Designing a minibinder against a Micrococcales pentapeptide repeat-containing protein

Target, a pentapeptide repeat-containing protein from Micrococcales: MTSAYNGATLRRVDFSRAALASVAGPRLLRLDRCTFAGADLRHATLDGWRFKLCDLTGANLRGASLRGASFAGCDLTGADLRDTDLTDVWFGSVGVRRGATATRLDGVLCDAGVSLELS

Starting binder: DPEEELELLRLLYQMVEKIPVRDPKNFKSLLNIREAFQEFFPEVGENASEEYREAYAKFKALMDERLAKQ

Modelled complex:
Amino acid sequence: MTSAYNGATLRRVDFSRAALASVAGPRLLRLDRCTFAGADLRHATLDGWRFKLCDLTGANLRGASLRGASFAGCDLTGADLRDTDLTDVWFGSVGVRRGATATRLDGVLCDAGVSLELS
Amino acid sequence: DPEEELELLRLLYQMVEKIPVRDPKNFKSLLNIREAFQEFFPEVGENASEEYREAYAKFKALMDERLAKQ
Repeated sequence: MTSAYNGATLRRVDFSRAALASVAGPRLLRLDRCTFAGADLRHATLDGWRFKLCDLTGANLRGASLRGASFAGCDLTGADLRDTDLTDVWFGSVGVRRGATATRLDGVLCDAGVSLELS
Repeated sequence: DPEEELELLRLLYQMVEKIPVRDPKNFKSLLNIREAFQEFFPEVGENASEEYREAYAKFKALMDERLAKQ
């Protein structure tokens, strides 16, 4: 990392059920082991945000922008991704081989014809 | 980049504002947010804008208030 700006990292913050509708921040924010379970993130601007090992189960992301955001080893079970901008979004794993933690997408609500692919 | 730092301060303020104060387990979350704040914003530079100084002071005051109530 040779650039002056490397972004901030929030670690182990509990935002469960937080009312975060329409929040926005810089394009480089890392969230490590945070929870957003059941959080209201409708219309949030989360472009370029990097979620690692985060719990987003049941989070309401309807209308949010997630351009270039990444989810590594996150749990999005039951999250609402309808009306979102998923351009260049990445869903993947943390760890190697049999020890990897993959992002879970079970029961995610998304628009008709949208397919979420794991990397 | 001073504009991105100001955006982050304003975001952190909103996030702390929305953490429920009545839940005792939220104290650890506030400490972790303070740690991130201290790591990224160790001090206000002498050339910081008035907007930045105001956002920094408001965030620090909110954090101090929330942590004192525990």

All structures and binding effects described here were predicted by computation, and none was measured.

Trial 1 introduced Glu7Ser+Leu11Gln+Ala36Ser into the starting design, the first parent, and computed binding went down sharply. Leu11, in the binder's first helix, had rested against target Val23, Gly25 and Trp49. Glutamine hydrogen-bonded to the target's Ala24 backbone but left Val23 and Trp49. Ser7 lost a faint contact, and Ser36 bonded to the backbone of target Thr9. The new hydrogen bonds probably could not repay the lost nonpolar contact.

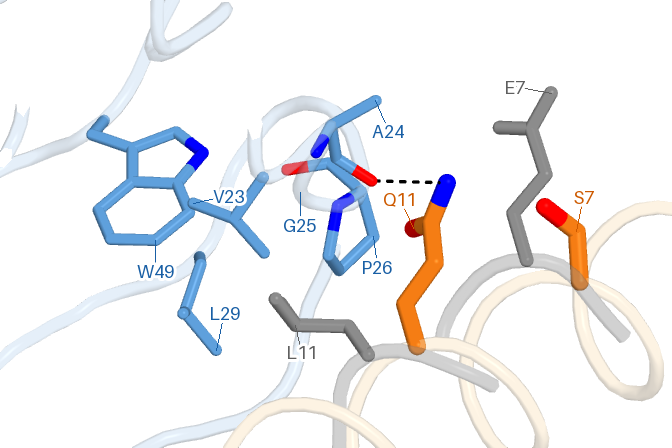
Leu11Gln and Glu7Ser near target Val23, Gly25 and Trp49, with old side chains gray, new ones orange and target residues blue. In every panel, a dashed line is a polar contact in that particular model; the discussion ignores those that don't recur across predictions.

With Leu8Pro+Leu11Met+Lys18Met, trial 2 sent computed binding far down. Binder Leu8 had lain against target Ala8 and Pro26, whereas proline, which tends to disrupt helices, held no lasting contact. Met11 kept target Gly25 and Trp49 but not Val23, and Met18 gave up lysine's contact with target Leu20.

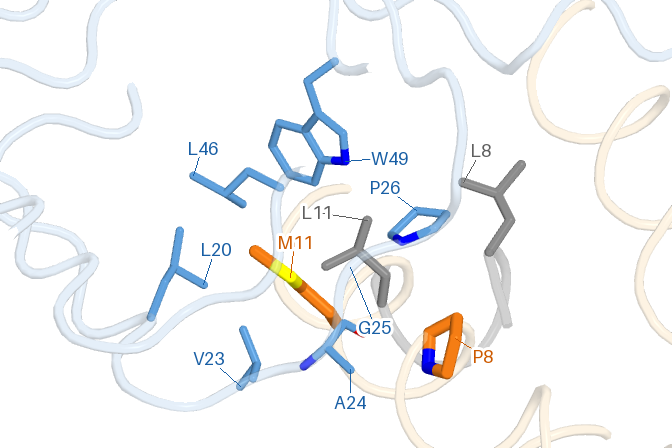
Leu11Met and Leu8Pro near target Val23, Gly25, Pro26 and Trp49.

Computed binding went down in trial 3, with Leu8Lys+Leu11Lys+Met15Ile. Both lysines touched target Pro26, but Lys8 left target Ala8, and Lys11 left Val23 and Trp49. Ile15 retained target Phe15 and Trp49 while trading Leu10 for Val23. Placing charges on this largely nonpolar surface was a plausible cost.

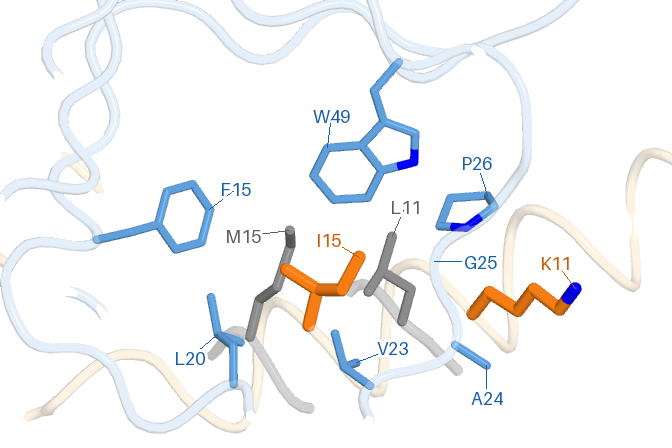
Met15Ile and Leu11Lys near target Phe15, Val23, Pro26 and Trp49.

Trial 4 combined Leu8Val+Leu11Ala+Lys25Glu, and computed binding went down steeply. Val8 reached target Tyr5 instead of Ala8, and the small Ala11 only skimmed the surface that leucine had covered. In the binder's second helix, Glu25 replaced a salt bridge to target Asp14 with two neighboring negative charges. Poorer filling and repulsion may both have contributed.

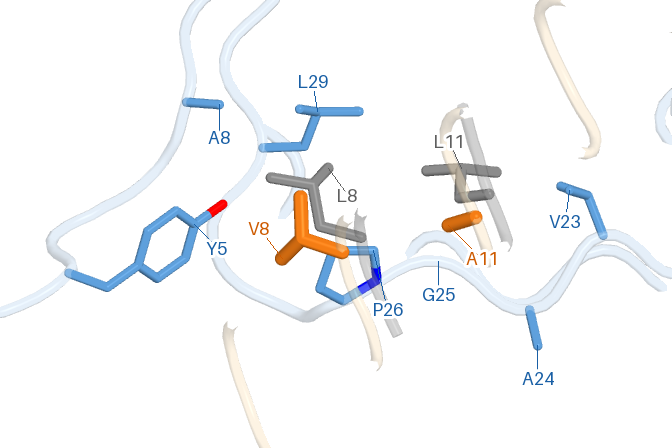
Leu11Ala and Leu8Val near target Tyr5, Ala8, Val23 and Pro26.

Glu4Gln+Leu12Ala+Gln14Leu left computed binding essentially unchanged in trial 5, so the parent stayed. Gln4 lay against target Tyr5 and Pro26 as glutamate had. Ala12 lost target Leu10, while Leu14 settled against target Val23. Binder Glu39 also lost its salt bridge to target Arg11. Either these losses mattered little or the gains offset them.

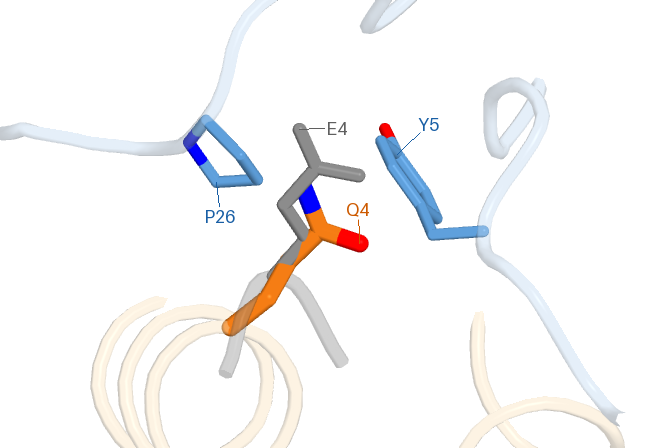
Glu4Gln beside target Tyr5 and Pro26.

In trial 6, Leu11Thr+Asn32Glu+Phe40Ile drove computed binding down by a wide margin. Thr11 bonded to the backbone of target Ala24 but lost Val23. Glu32 forfeited asparagine's hydrogen bonds to the backbone of target Arg11 and Arg12. Ile40 touched only Ala8, where the broad phenylalanine ring had also covered target Tyr5 and Gly7. No single loss could be blamed.

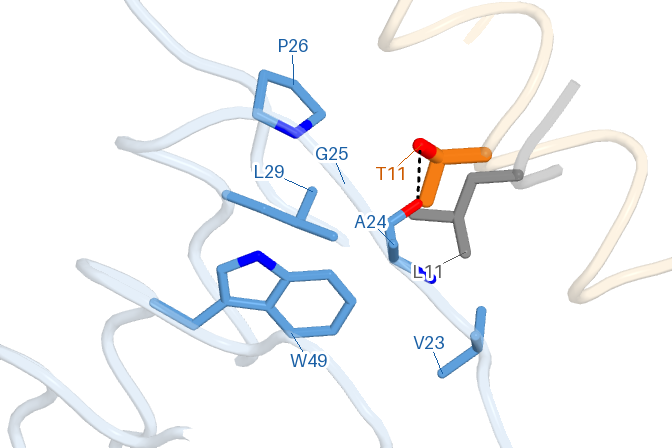
Leu11Thr near target Val23, Ala24, Gly25 and Trp49.

Trial 7 tested Leu12Ile+Met15Lys+Glu39Asp, and computed binding went far down. The variant could not be placed reliably on the target, so its contacts were unknown. The parent's Met15 sat among target Leu10, Phe15 and Trp49, a greasy setting likely to suit a charged lysine poorly.

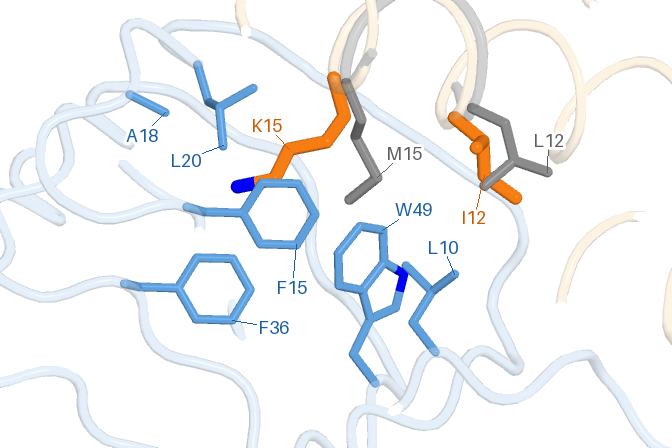
Met15Lys and Leu12Ile, laid onto the parent's pose, near target Leu10, Phe15 and Trp49.

Leu8Ile+Lys18Arg brought computed binding down in trial 8. The branched Ile8, like valine earlier, exchanged target Ala8 for Tyr5. Arg18 kept target Leu20, reached Val23 and hydrogen-bonded to the backbone of Ala19 and Ala21. Since arginine added contacts, isoleucine was the likelier liability.

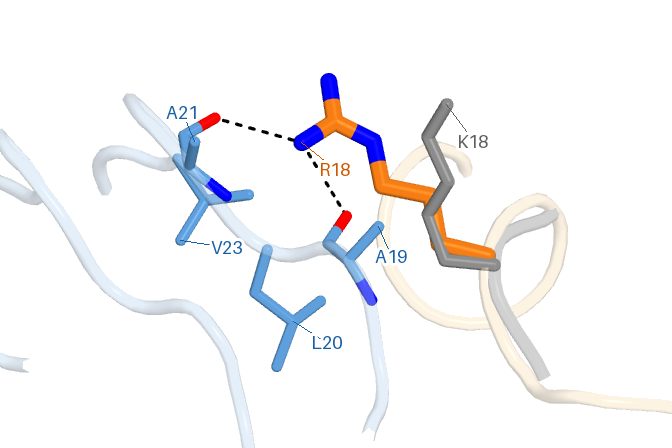
Lys18Arg beside target Ala19, Leu20, Ala21 and Val23.

For Leu12Phe+Ser29Thr, in trial 9, computed binding went down heavily. Phe12 still met target Leu10, and Thr29 kept the hydrogen bond to the target's Asp14 backbone but left Val13. Nearby, binder Met15 lost target Trp49, and binder Asn32 lost its bond to target Arg11. The added bulk may have unsettled both helices.

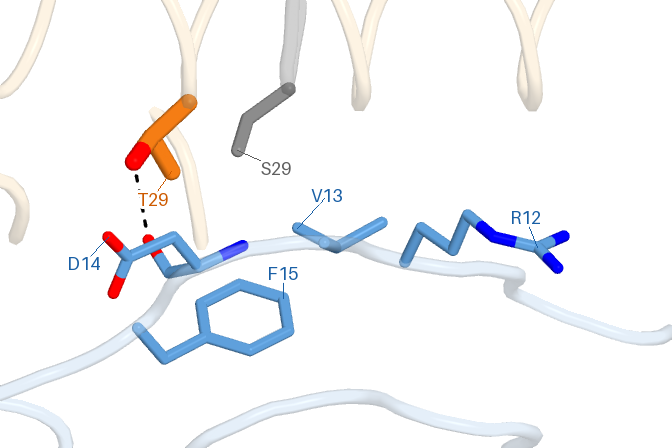
Ser29Thr beside target Val13, Asp14 and Phe15.

Trial 10 made Leu8Trp+Lys18Ile+Ser29Tyr, and computed binding went down drastically. No dependable binding arrangement emerged, so contacts could not explain the result. Large rings may have crowded the spaces that leucine had occupied by target Ala8 and serine by target Val13.

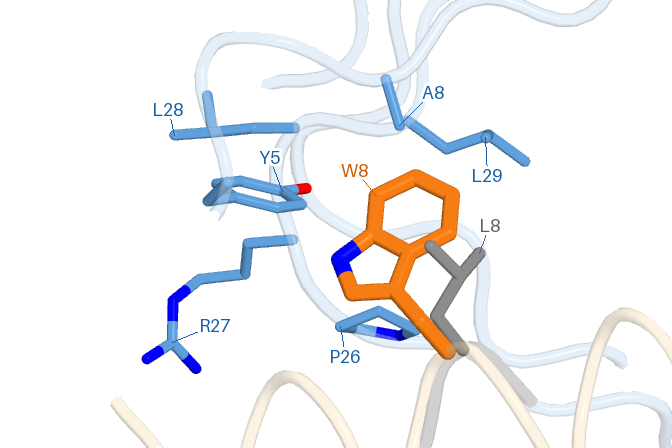
Leu8Trp near target Tyr5, Ala8 and Pro26.

Computed binding went down with Glu4Met+Leu8Phe+Glu39Lys in trial 11. Met4 added target Arg27 and Phe8 added target Leu29, each keeping the old contacts. Lys39, however, could not pair with the positive target Arg11 as glutamate had. That charge reversal might have been costly, although trial 5 had tolerated losing the salt bridge itself.

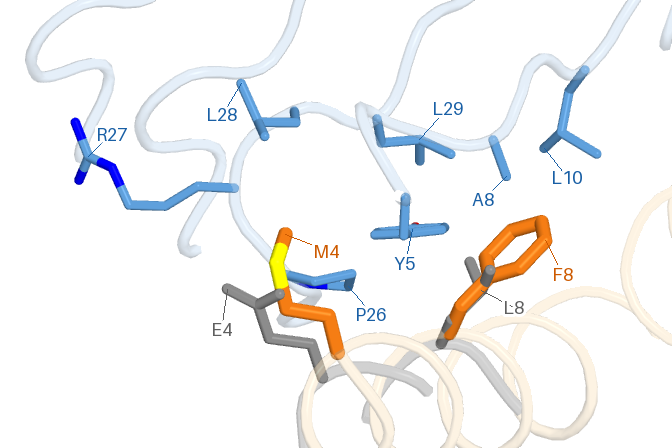
Leu8Phe and Glu4Met near target Ala8, Pro26, Arg27 and Leu29.

Trial 12 paired Lys18Arg+Asn32Glu, and computed binding held about level, leaving the parent in place. Arg18 again bonded to the backbone of target Ala19 and Ala21, while Glu32 lost the backbone bonds to target Arg11 and Arg12. A gain and a loss may have cancelled.

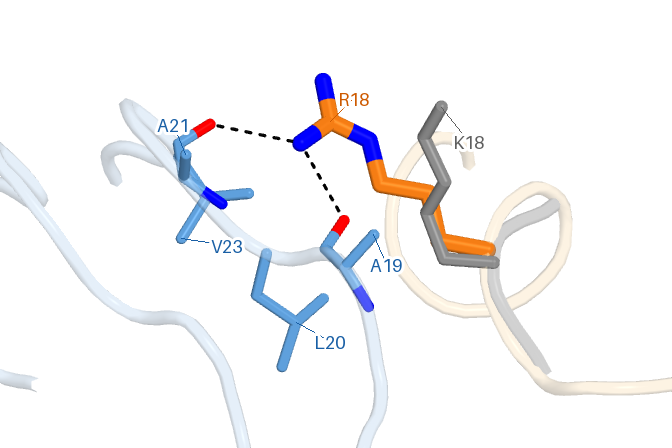
Lys18Arg near target Ala19, Leu20 and Ala21.

With Glu7Ala+Lys18Arg, computed binding went up in trial 13, and this design became the parent. Glu7 had only brushed target Gly25 and Pro26, whereas the compact, helix-friendly alanine nestled against Pro26. Arg18 repeated its bonds to target Ala19 and Ala21, its guanidinium group being well suited to exposed backbone carbonyls. This time Leu8 and Asn32 were intact, though neither substitution was tested alone.

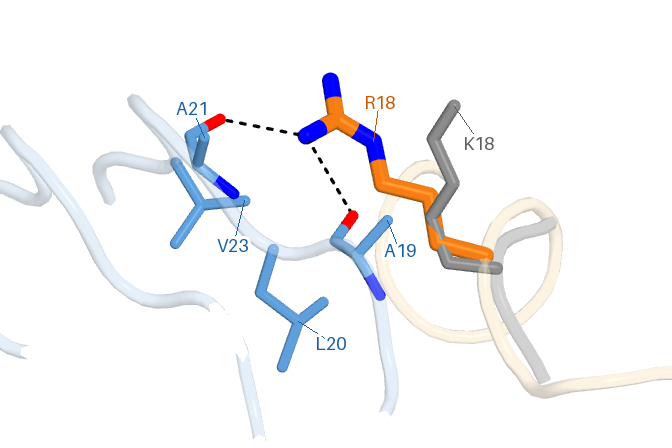
Lys18Arg along the target loop containing Ala19, Leu20 and Ala21.

Trial 14 added Met15Leu+Asp23Ser+Ala36Val, and computed binding went up, so all three were carried forward. Ser23, in the binder's connecting loop, removed a negative charge near target Asp14. Val36 rested on target Leu10, which alanine had merely grazed. Leu15 kept only target Phe15, and binder Leu12 drew back from Leu10. Reduced repulsion and valine's fit plausibly outweighed those losses.

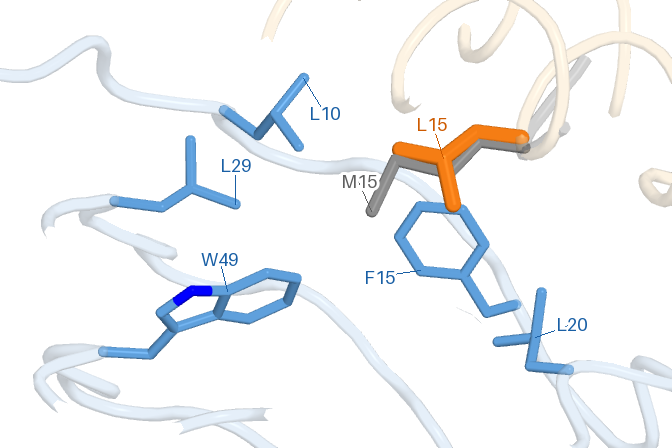
Met15Leu near target Leu10, Phe15 and Trp49.

Leu12Phe+Ile19Lys took computed binding down in trial 15. Phe12 restored contact with target Leu10. In the binder's loop, Lys19 stayed against target Phe15 and added a hydrogen bond to the Asp14 backbone, but binder Arg18 lost its bond to target Ala19. Phenylalanine at 12 had also accompanied the drop in trial 9, hinting at a poor fit.

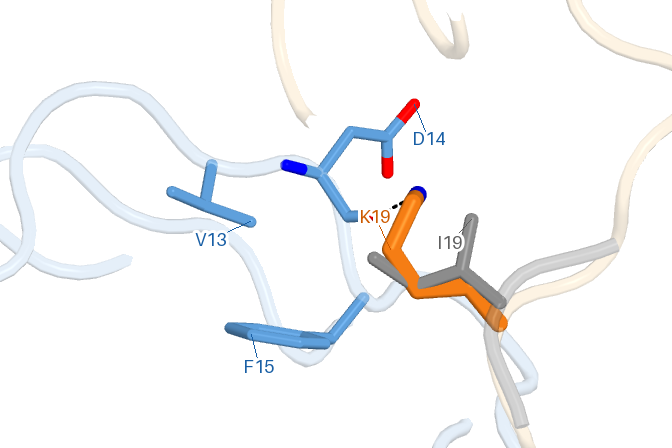
Ile19Lys beside target Val13, Asp14 and Phe15.

In trial 16, Glu4Asp+Glu5Ala+Leu15Phe made no real difference to computed binding and was not kept. The parent's Glu4 by now formed a salt bridge and a backbone hydrogen bond with target Arg27, both of which the shorter aspartate lost. Ala5 shed a faint contact with target Tyr5. The new ring at binder position 15 spread across target Leu10, Phe15, Leu20 and Trp49, perhaps compensating.

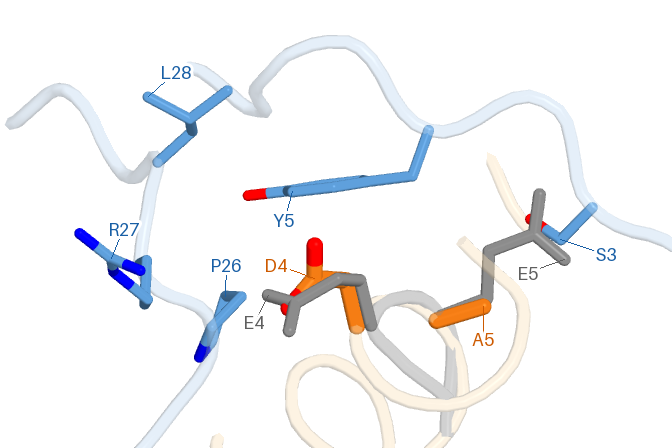
Glu4Asp and Glu5Ala near target Tyr5, Pro26 and Arg27.

Trial 17 applied Glu5Arg+Leu8Ile+Asn32Glu, and computed binding went down sharply. A hydrogen bond from the backbone of Arg5 reached target Tyr5, but Ile8 again left target Ala8, and Glu32 again lost the bonds to target Arg11 and Arg12. Binder Glu4 also slipped from target Pro26 and the Arg27 backbone. Two substitutions already under suspicion had probably compounded each other.

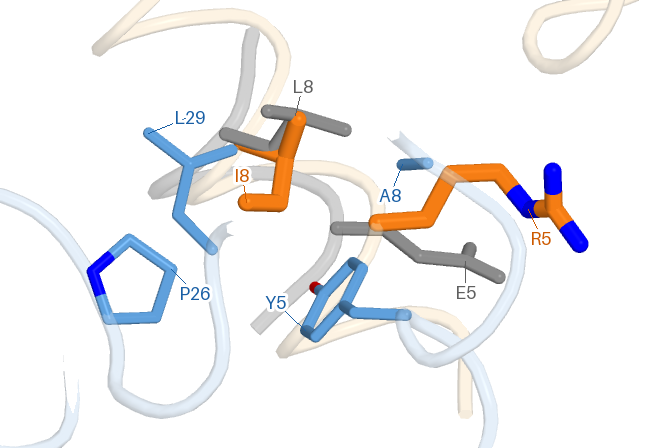
Leu8Ile and Glu5Arg near target Tyr5, Ala8 and Pro26.

The best design was that of trial 14, carrying Glu7Ala+Met15Leu+Lys18Arg+Asp23Ser+Ala36Val. Its computed binding was far above that of the start, and its interface was predicted with confidence.

Final binder: DPEEELALLRLLYQLVERIPVRSPKNFKSLLNIREVFQEFFPEVGENASEEYREAYAKFKALMDERLAKQ

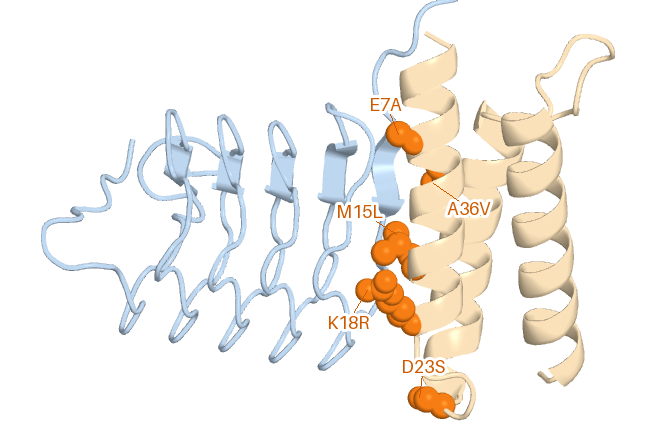
The whole final complex, with the target pale blue, the binder pale orange and side chains that differ from the start as orange spheres.

The predictions favor a nonpolar face on the binder's first helix: leucine at 8 against target Ala8 and Pro26, leucine at 11 against target Gly25 and Trp49, and alanine at 7 beside them. Every variant replacing either leucine lost computed binding, though always with other substitutions present. Target Phe15 was best served by hydrophobic residues at binder positions 15 (leucine or phenylalanine) and 19 (isoleucine). On the second helix, the favored residues were Ile33 against target Val13, Val36 against target Leu10, and Phe40 against target Tyr5 and Ala8.

Around these, the predictions favor polar side chains that reach the target's backbone: Arg18 to Ala19 and Ala21, a small Ser29 to Asp14, Asn32 to Arg11 and Arg12, and Glu4 to Arg27, with which it also paired by charge. They argue against lysine on the nonpolar face, proline within the first helix, extra bulk at binder positions 8, 12 and 29, negative charge near target Asp14, and trading a well-seated leucine for a hydrogen bond.